# Editing a minibinder against a DUF2188 domain-containing protein

The starting design was a helical minibinder of 69 residues that lay against its target mainly through its third helix. The target was a DUF2188 domain-containing protein from Pseudomonadaceae, or possibly one domain of it. Every verdict on binding, like every structure, came from computation rather than measurement.

Target sequence: MQTLHHYQIRYRLNGEPLTHELESFAPVTEEEALLQLLIKHVEEPQVVVDAPWEHHAQPSIARRAQEAGLSDIEVSQRD

Starting design: SNVDIPKIARRILRIAKKEGRSMKDVFVELSKEGEAFLIANGASLLTQARFKQIMVRVYREIEEILANQ

Computed backbone of the complex, before any changes:
Amino acid sequence: MQTLHHYQIRYRLNGEPLTHELESFAPVTEEEALLQLLIKHVEEPQVVVDAPWEHHAQPSIARRAQEAGLSDIEVSQRD
Amino acid sequence: SNVDIPKIARRILRIAKKEGRSMKDVFVELSKEGEAFLIANGASLLTQARFKQIMVRVYREIEEILANQ
């Protein structure tokens, strides 16, 4: 049976302590938390990028987080 | 970016009713198919995470629709 679990992500954005609540069917790893924070704070117009030219020398998610000012990420399950 | 969550939720419920299947089974099947489609087409990790976020919202919408019947 698939059950949604509740998670809290504690983090800093440019030094300011913040929290983000989310639900997930799967355990929320630090990597997933980072992706969710990037979605929240970095609006990417890439949603409609055409696949044939989506050849990305993509910066790592860690580098993207650093550039966005994200740090000190902690995840706790709240249920 | 402009995903119609209520429309997707209603589609899942219609499929479940039409096929005599539980909503949860249809939801899980469509979630797996969507994830597999994204992976097969080279979708970034960020796009895959957005899909997961969308599907959580779809699930909550289904619950809301059912609670109001």

Near one end of binder helix 3, Leu45, Leu46, Ala49 and Arg50 covered a hydrophobic patch formed by the target's helical residues Leu35 and Ile39. Midway along, binder Lys52 made a salt bridge with target Glu32, and binder Gln53 hydrogen-bonded to target Gln36.

Farther on, binder Val56, Tyr59 and Arg60 covered a second patch, made of target Leu4, Glu23 and Phe25, with the arginine and glutamate pairing their charges. From helix 2, binder Phe27 also reached target Phe25, while binder Val28 rested against target Gln2.

## Design 1: p.Ser1Phe, p.Val28Gln and p.Val56Tyr

Predicted affinity following these edits turned out far lower than that of the starting design, which was retained. The variant could not be placed reliably on the target, so only the old contacts offered clues. Binder Ser1 had no lasting partner, Val28 met target Gln2, and binder Val56 sat among target Leu4, Glu23 and Phe25. Tyrosine may have been too bulky for that last site, although its effect was not isolated.

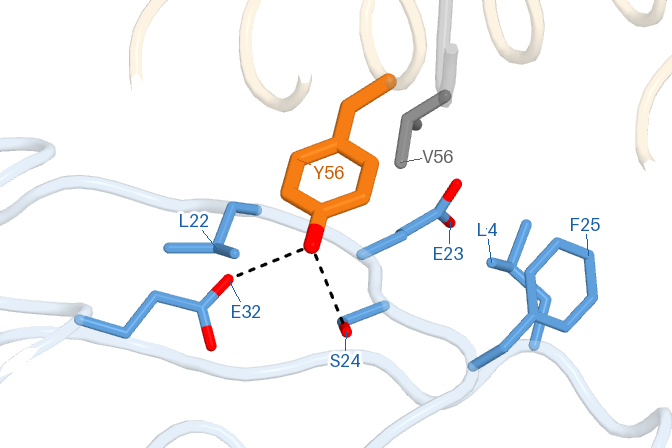
The p.Val56Tyr edit, with the old side chain in gray, the new one in orange, and target residues including Leu4, Glu23 and Phe25 in blue. Throughout, dashed lines are the polar contacts of just the one model drawn; the text goes by what most predictions agree on, which may be fewer bonds.

## Design 2: p.Ser1Glu, p.Lys52Tyr and p.Tyr59Leu

In this variant, the binder's modelled hold on the target was far weaker, and the edits were dropped. No dependable bound arrangement emerged. Replacing binder Lys52 removed the charge that had paired with target Glu32, and replacing binder Tyr59 removed the ring lying against target Leu4 and Phe25. Either loss could have mattered.

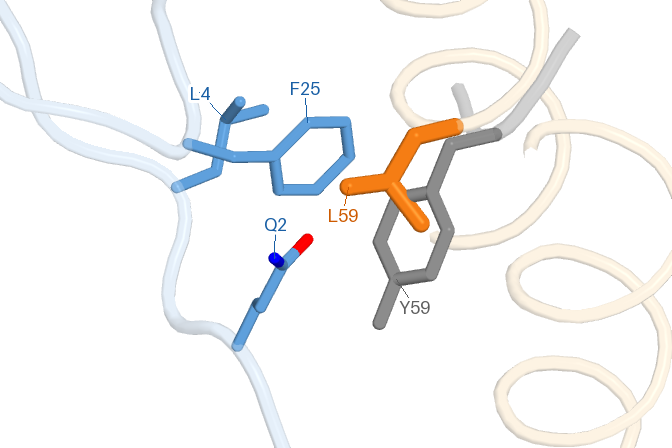
The p.Tyr59Leu edit beside target Gln2, Leu4 and Phe25.

## Design 3: p.Arg60Lys

With p.Arg60Lys in place, the binder was predicted to bind about as before. Like arginine, lysine touched target Leu4 and formed a salt bridge with target Glu23. It also lay against that glutamate, while binder Tyr59 lost its contact with target Leu4. Either long, positive side chain seemed to serve here, and the edit was not carried forward.

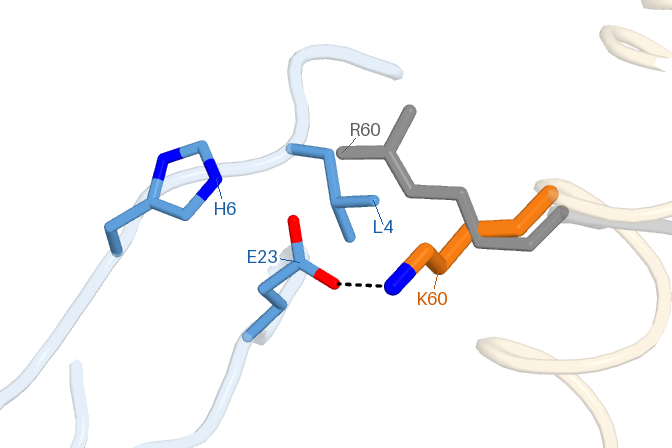
The p.Arg60Lys edit with target Leu4, His6 and Glu23.

## Design 4: p.Leu46Val and p.Arg50Leu

Grafting this pair onto the best design so far left its computed grip essentially unchanged, so neither edit was kept. Binder Leu46 had rested on target Leu35 and Ile39, whereas the shorter valine only grazed them and target Leu38 and Arg64. At binder position 50, leucine preserved the contact with target Ile39, plausibly standing in for arginine's hydrocarbon stem. Binder Tyr59 again lost touch with target Leu4.

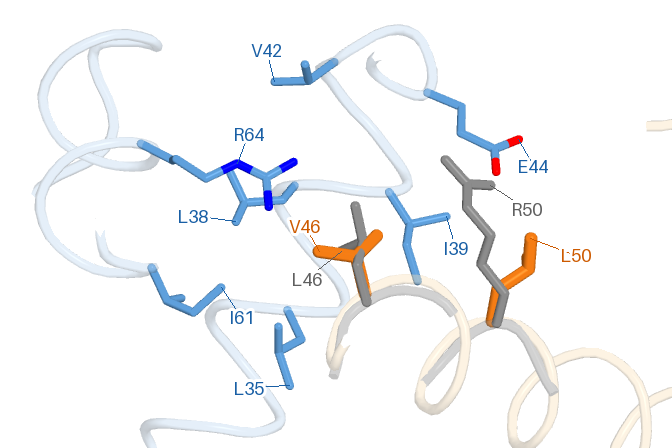
The p.Leu46Val and p.Arg50Leu edits among target residues including Leu35, Leu38, Ile39 and Arg64.

## Design 5: p.Phe27Arg

Between the best design so far and the p.Phe27Arg variant, neither was clearly the better predicted binder. Arginine maintained the contact with target Phe25 and added a hydrogen bond to target Gln2. Its flat guanidinium group can lie against an aromatic ring, which may explain the tolerance. The added hydrogen bond brought no evident gain, and phenylalanine stayed.

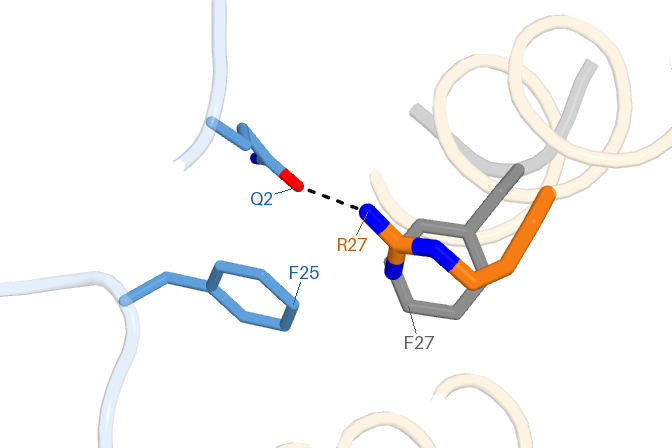
The p.Phe27Arg edit next to target Gln2 and Phe25.

## Design 6: p.Leu46Ser and p.Ala49Glu

Set against the best design so far, this variant was expected to bind far more weakly and was discarded. Its position on the target was uncertain. Both original binder residues had touched target Leu35, and the leucine also reached target Ile39. A small hydroxyl-bearing side chain and a carboxylate probably made a poor cover for that oily surface, though their effects could not be separated.

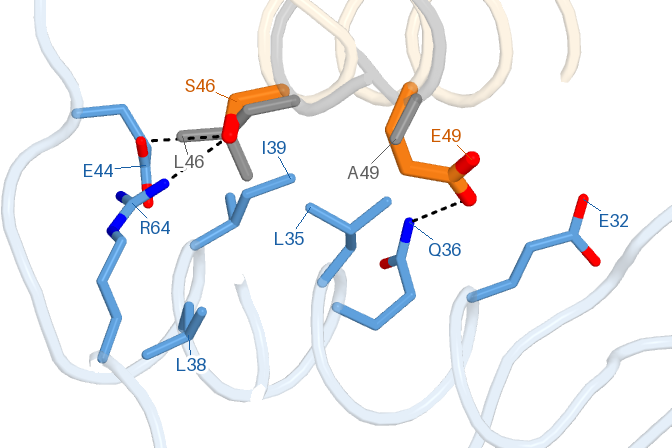
The p.Leu46Ser and p.Ala49Glu edits with target residues including Glu32, Leu35, Gln36 and Ile39.

## Design 7: p.Ser1Ala

Computed affinity following p.Ser1Ala turned out about the same. Neither serine nor alanine engaged the target consistently from the binder's terminal loop, so the lost hydroxyl apparently had little role in binding. The starting design remained the best design so far.

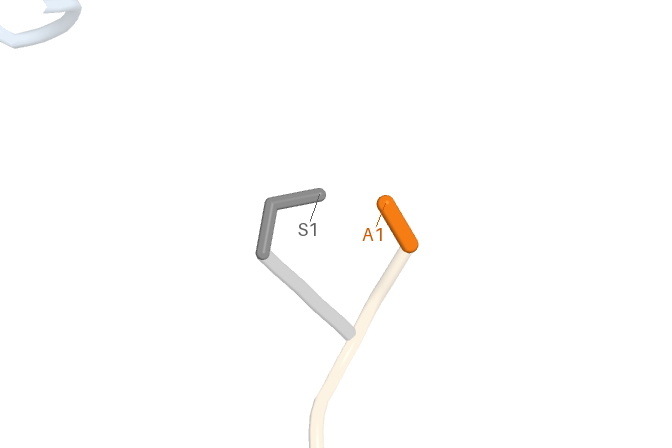
The p.Ser1Ala edit, with the old binder laid onto the new pose and no target residue near enough to draw.

## Design 8: p.Phe27Met, p.Leu46Gln and p.Gln53Ala

In this variant, the predicted hold on the target was much weaker, and no edit was retained. The complex could not be modelled with confidence. The edits removed an aromatic neighbour of target Phe25, put a polar amide where leucine had met target Leu35 and Ile39, and deleted the side chain that had hydrogen-bonded to target Gln36. Any of these could have contributed.

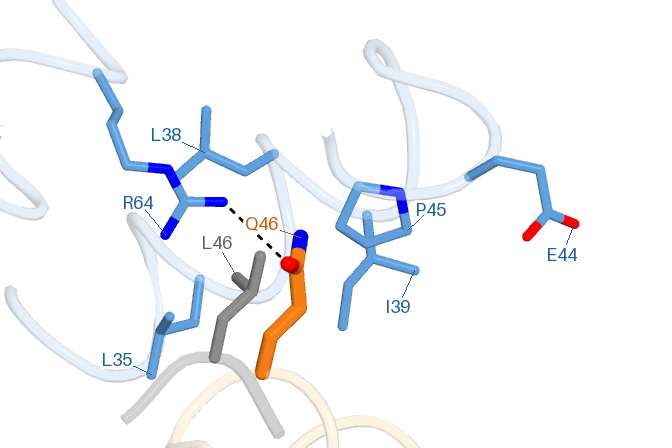
The p.Leu46Gln edit near target residues including Leu35, Leu38 and Ile39.

## Design 9: p.Tyr59Ile

Once p.Tyr59Ile was introduced, the binder was predicted to bind far more loosely, so tyrosine stayed. It had lain against target Leu4 and Phe25, while the isoleucine variant found no convincing placement. Because this edit came alone, it showed that hydrophobicity was not enough at binder position 59. The ring's reach and flat face, or perhaps its hydroxyl, seemed to matter.

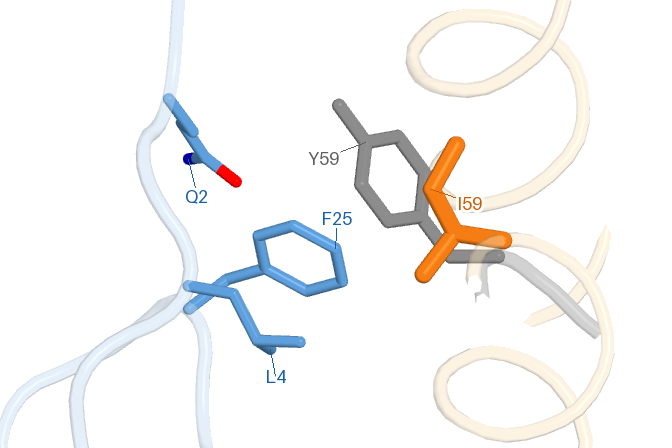
The p.Tyr59Ile edit beside target Gln2, Leu4 and Phe25.

## Design 10: p.Lys24Leu, p.Leu46Phe and p.Arg60Val

Grafting these edits onto the best design so far greatly loosened its modelled grip, and they were set aside. The new contacts could not be trusted. Binder Lys24, in helix 2, had only brushed target Met1 and Gln2. Phenylalanine at binder position 46 may have crowded target Leu35 and Ile39, and valine at binder position 60 could not form the salt bridge with target Glu23.

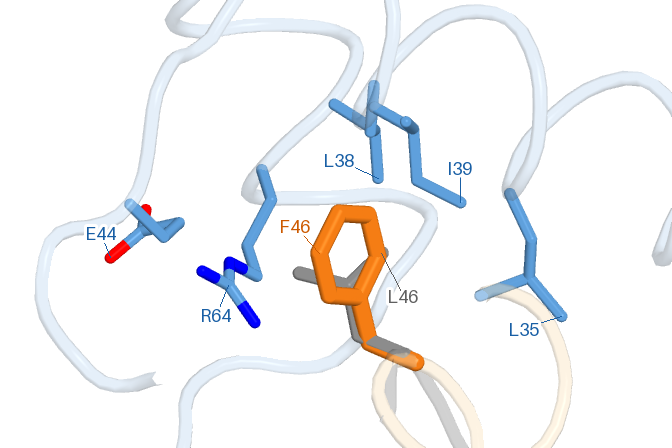
The p.Leu46Phe edit, with the variant laid onto the earlier design's pose near target Leu35, Leu38 and Ile39.

## Design 11: p.Thr47Met

Of the best design so far and the p.Thr47Met variant, the better predicted binder was the variant, which took its place. Neither residue at this site in binder helix 3 made a persistent target contact, so direct contacts did not explain the gain. Methionine generally suits a helix better than the beta-branched threonine does, and it may have steadied the binding helix.

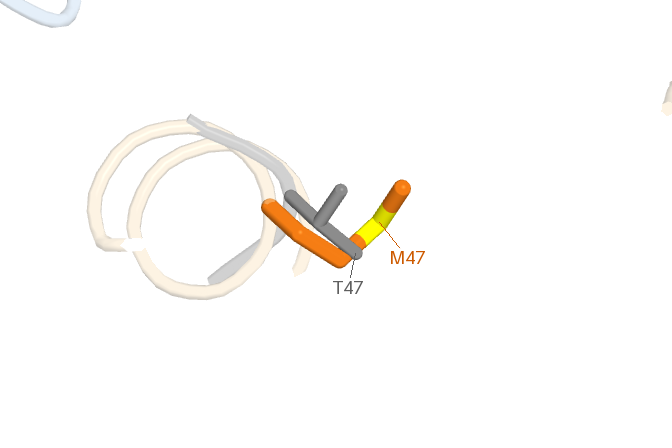
The p.Thr47Met edit, with no target residue near enough to draw.

## Design 12: p.Ala49Leu, p.Arg50Lys and p.Arg60Leu

Compared with the best design so far, now carrying Met47, this variant was computed to bind far more weakly and was dropped. It had no reliable docked position. Beforehand, binder Ala49 had touched target Leu35 and made a backbone hydrogen bond to target Gln36, while binder Arg50 only skimmed target Ile39. Leucine may have been too large for the alanine's place, and at binder position 60 it removed the charge facing target Glu23.

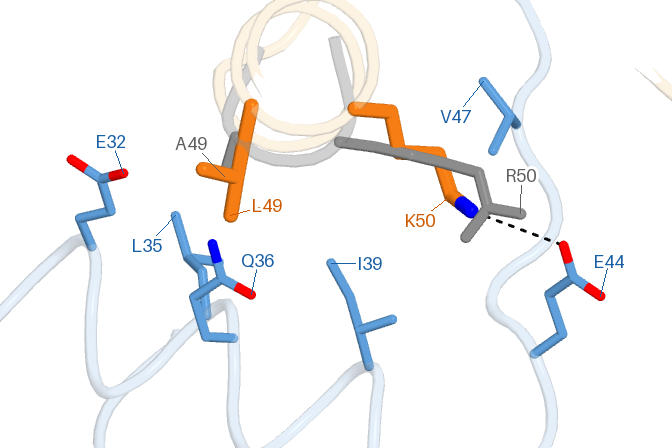
The p.Ala49Leu and p.Arg50Lys edits with target residues including Leu35, Gln36, Ile39 and Glu44.

## Design 13: p.Phe27His, p.Lys52Arg and p.Arg57Ala

Predicted affinity following these edits turned out higher, and all three were carried forward. Binder His27 kept a ring against target Phe25, binder Arg52 kept the salt bridge with target Glu32, and binder position 57 had no regular target partner before or after. Arginine can engage a carboxylate more broadly than lysine, and alanine favors helices, but the similar contacts singled out no cause.

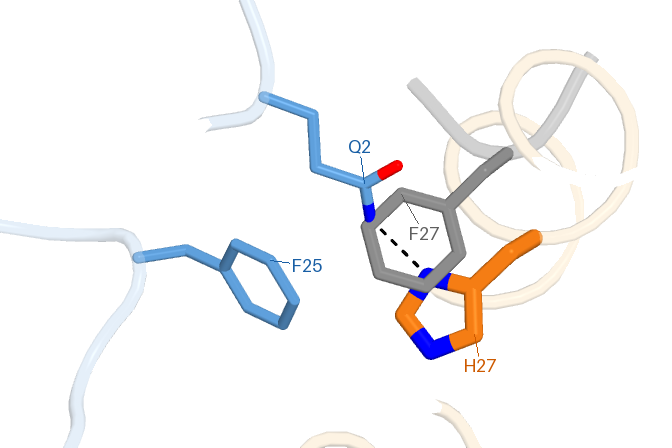
The p.Phe27His edit next to target Gln2 and Phe25.

## Design 14: p.Val28Ala

In the p.Val28Ala variant, the binder's expected hold on the target was about the same. Valine had rested against target Gln2, which alanine scarcely reached. That contact from binder helix 2 therefore seemed to contribute little. The edit was not kept.

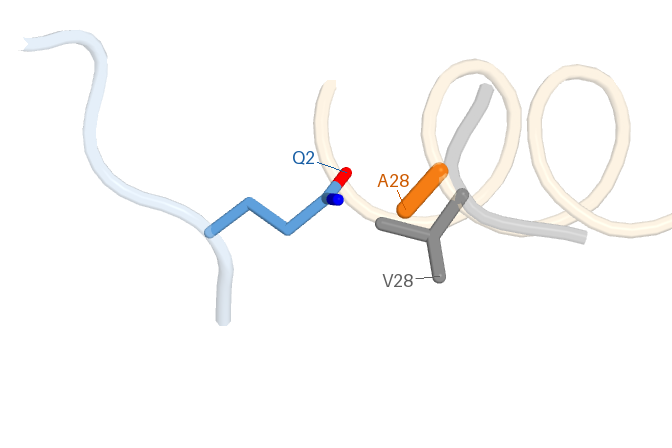
The p.Val28Ala edit beside target Gln2.

## Design 15: p.Lys17Arg and p.Phe37Ser

Once these edits were made, the binder was predicted to bind more tightly, and it became the best design so far. Neither position 17 in binder helix 1 nor position 37 in helix 2 held a sustained target contact, before or after. An effect on the binder's own fold was possible, but the contacts left the gain unexplained.

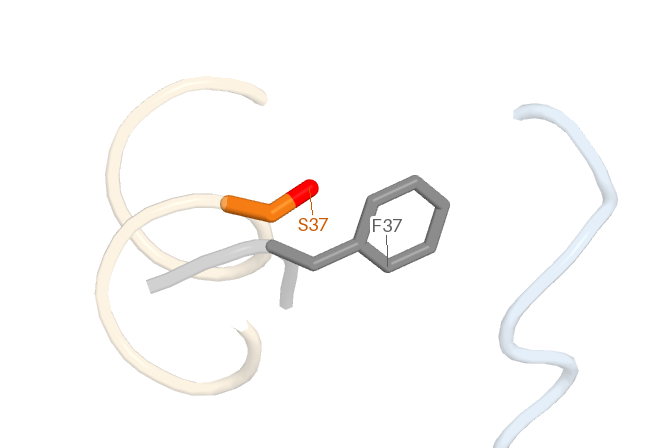
The p.Phe37Ser edit, with no target residue near enough to draw.

## Design 16: p.Asn2His and p.Tyr59Thr

Adding this pair to the best design so far sharply loosened its predicted grip, and both edits were discarded. No trustworthy binding mode appeared. Binder Asn2, in a loop, had only grazed target Gln46, whereas binder Tyr59 had covered target Leu4 and Phe25. Given the result of p.Tyr59Ile alone, losing tyrosine was the likelier cause.

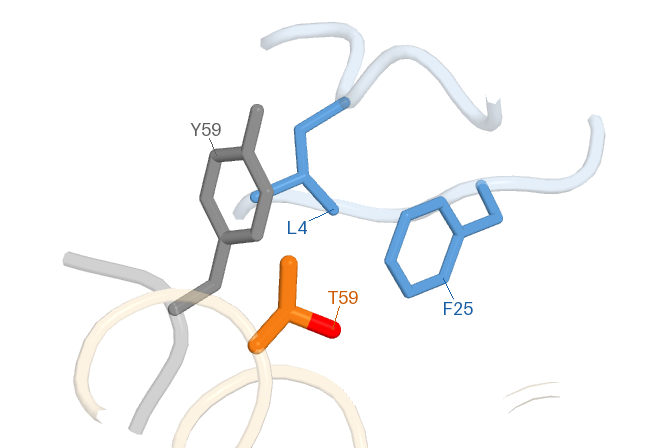
The p.Tyr59Thr edit with target Leu4 and Phe25.

## Design 17: p.Leu38Trp

Between the p.Leu38Trp variant and the best design so far, the better modelled binder was the latter, so leucine stayed. Neither side chain at this site in binder helix 2 engaged the target steadily. Elsewhere, however, binder Arg50 lost both its packing and its salt bridge with target Glu44. The bulky indole may have disturbed the interface indirectly.

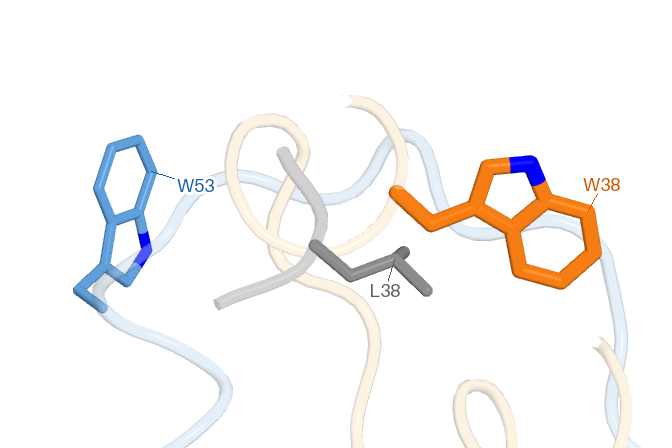
The p.Leu38Trp edit with target Trp53.

## Design 18: p.Met47Thr, p.Arg52Lys and p.Ala57Arg

Against the best design so far, this return to three starting residues was predicted to bind far more weakly and was not adopted. Binder Met47 had by now lightly touched target Pro45, Gln46 and Val47, which threonine did not. Binder Lys52 still paired with target Glu32, and binder position 57 remained without a stable partner.

The binder also shifted on the target. Its Arg50 stopped resting against target Glu44 and Pro45 and met target Ile39 instead, and its Gln53 lost packing against target Gln36. Together, the replaced residues may have helped seat helix 3 against the target's loop.

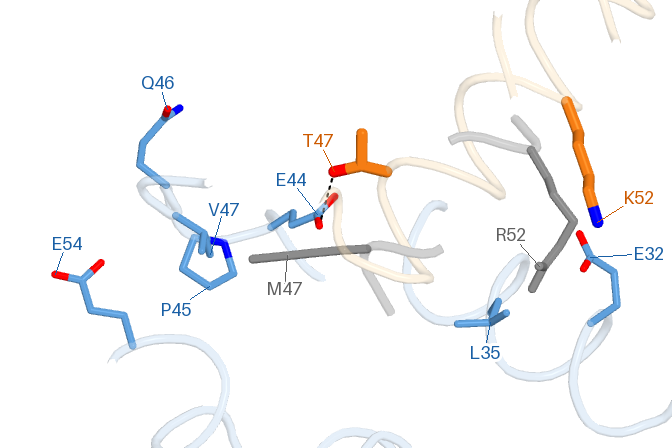
The p.Met47Thr and p.Arg52Lys edits with target residues including Glu32, Glu44, Pro45, Gln46 and Val47.

## The final design and what the target favors

Design 15 was the best overall, with a confidently modelled interface and far better predicted binding than the start. It carried p.Lys17Arg, p.Phe27His, p.Phe37Ser, p.Thr47Met, p.Lys52Arg and p.Arg57Ala.

Final design: SNVDIPKIARRILRIARKEGRSMKDVHVELSKEGEASLIANGASLLMQARFRQIMVAVYREIEEILANQ

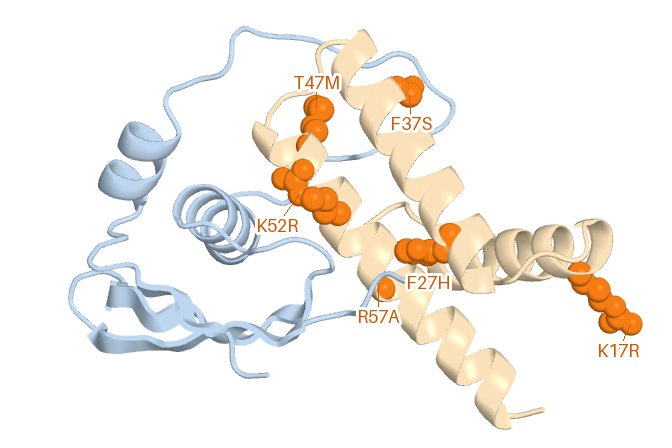
The whole final complex, with the target in pale blue, the binder in pale orange, and side chains that differ from the start as orange spheres.

The predictions favored a helix spanning both hydrophobic patches. At target Leu4 and Phe25, the clearest preference was for binder Tyr59, flanked by a compact Val56. Binder position 27 was more permissive, accepting phenylalanine, arginine or histidine against target Phe25. Around target Leu35, the favored surface was nonpolar and modest in size, made of binder Leu45, Leu46 and Ala49, with valine tolerated at position 46 in a paired edit.

The predictions also favored positive side chains opposite the target's glutamates: binder Arg50 at target Glu44, binder Arg52 at target Glu32, and arginine or lysine at binder position 60 for target Glu23. Binder Gln53 supplied a hydrogen bond to target Gln36. At the margins, binder Ile54 met target Val47 and binder Lys24 met target Met1. Methionine was preferred to threonine at binder position 47 despite little direct contact.

Single edits argued against isoleucine at binder position 59 and tryptophan at 38. Less certainly, because the edits came in groups, the predictions disfavored polar or aromatic residues at binder position 46, larger residues at 49 and 56, and loss of the positive charge at 52 or 60.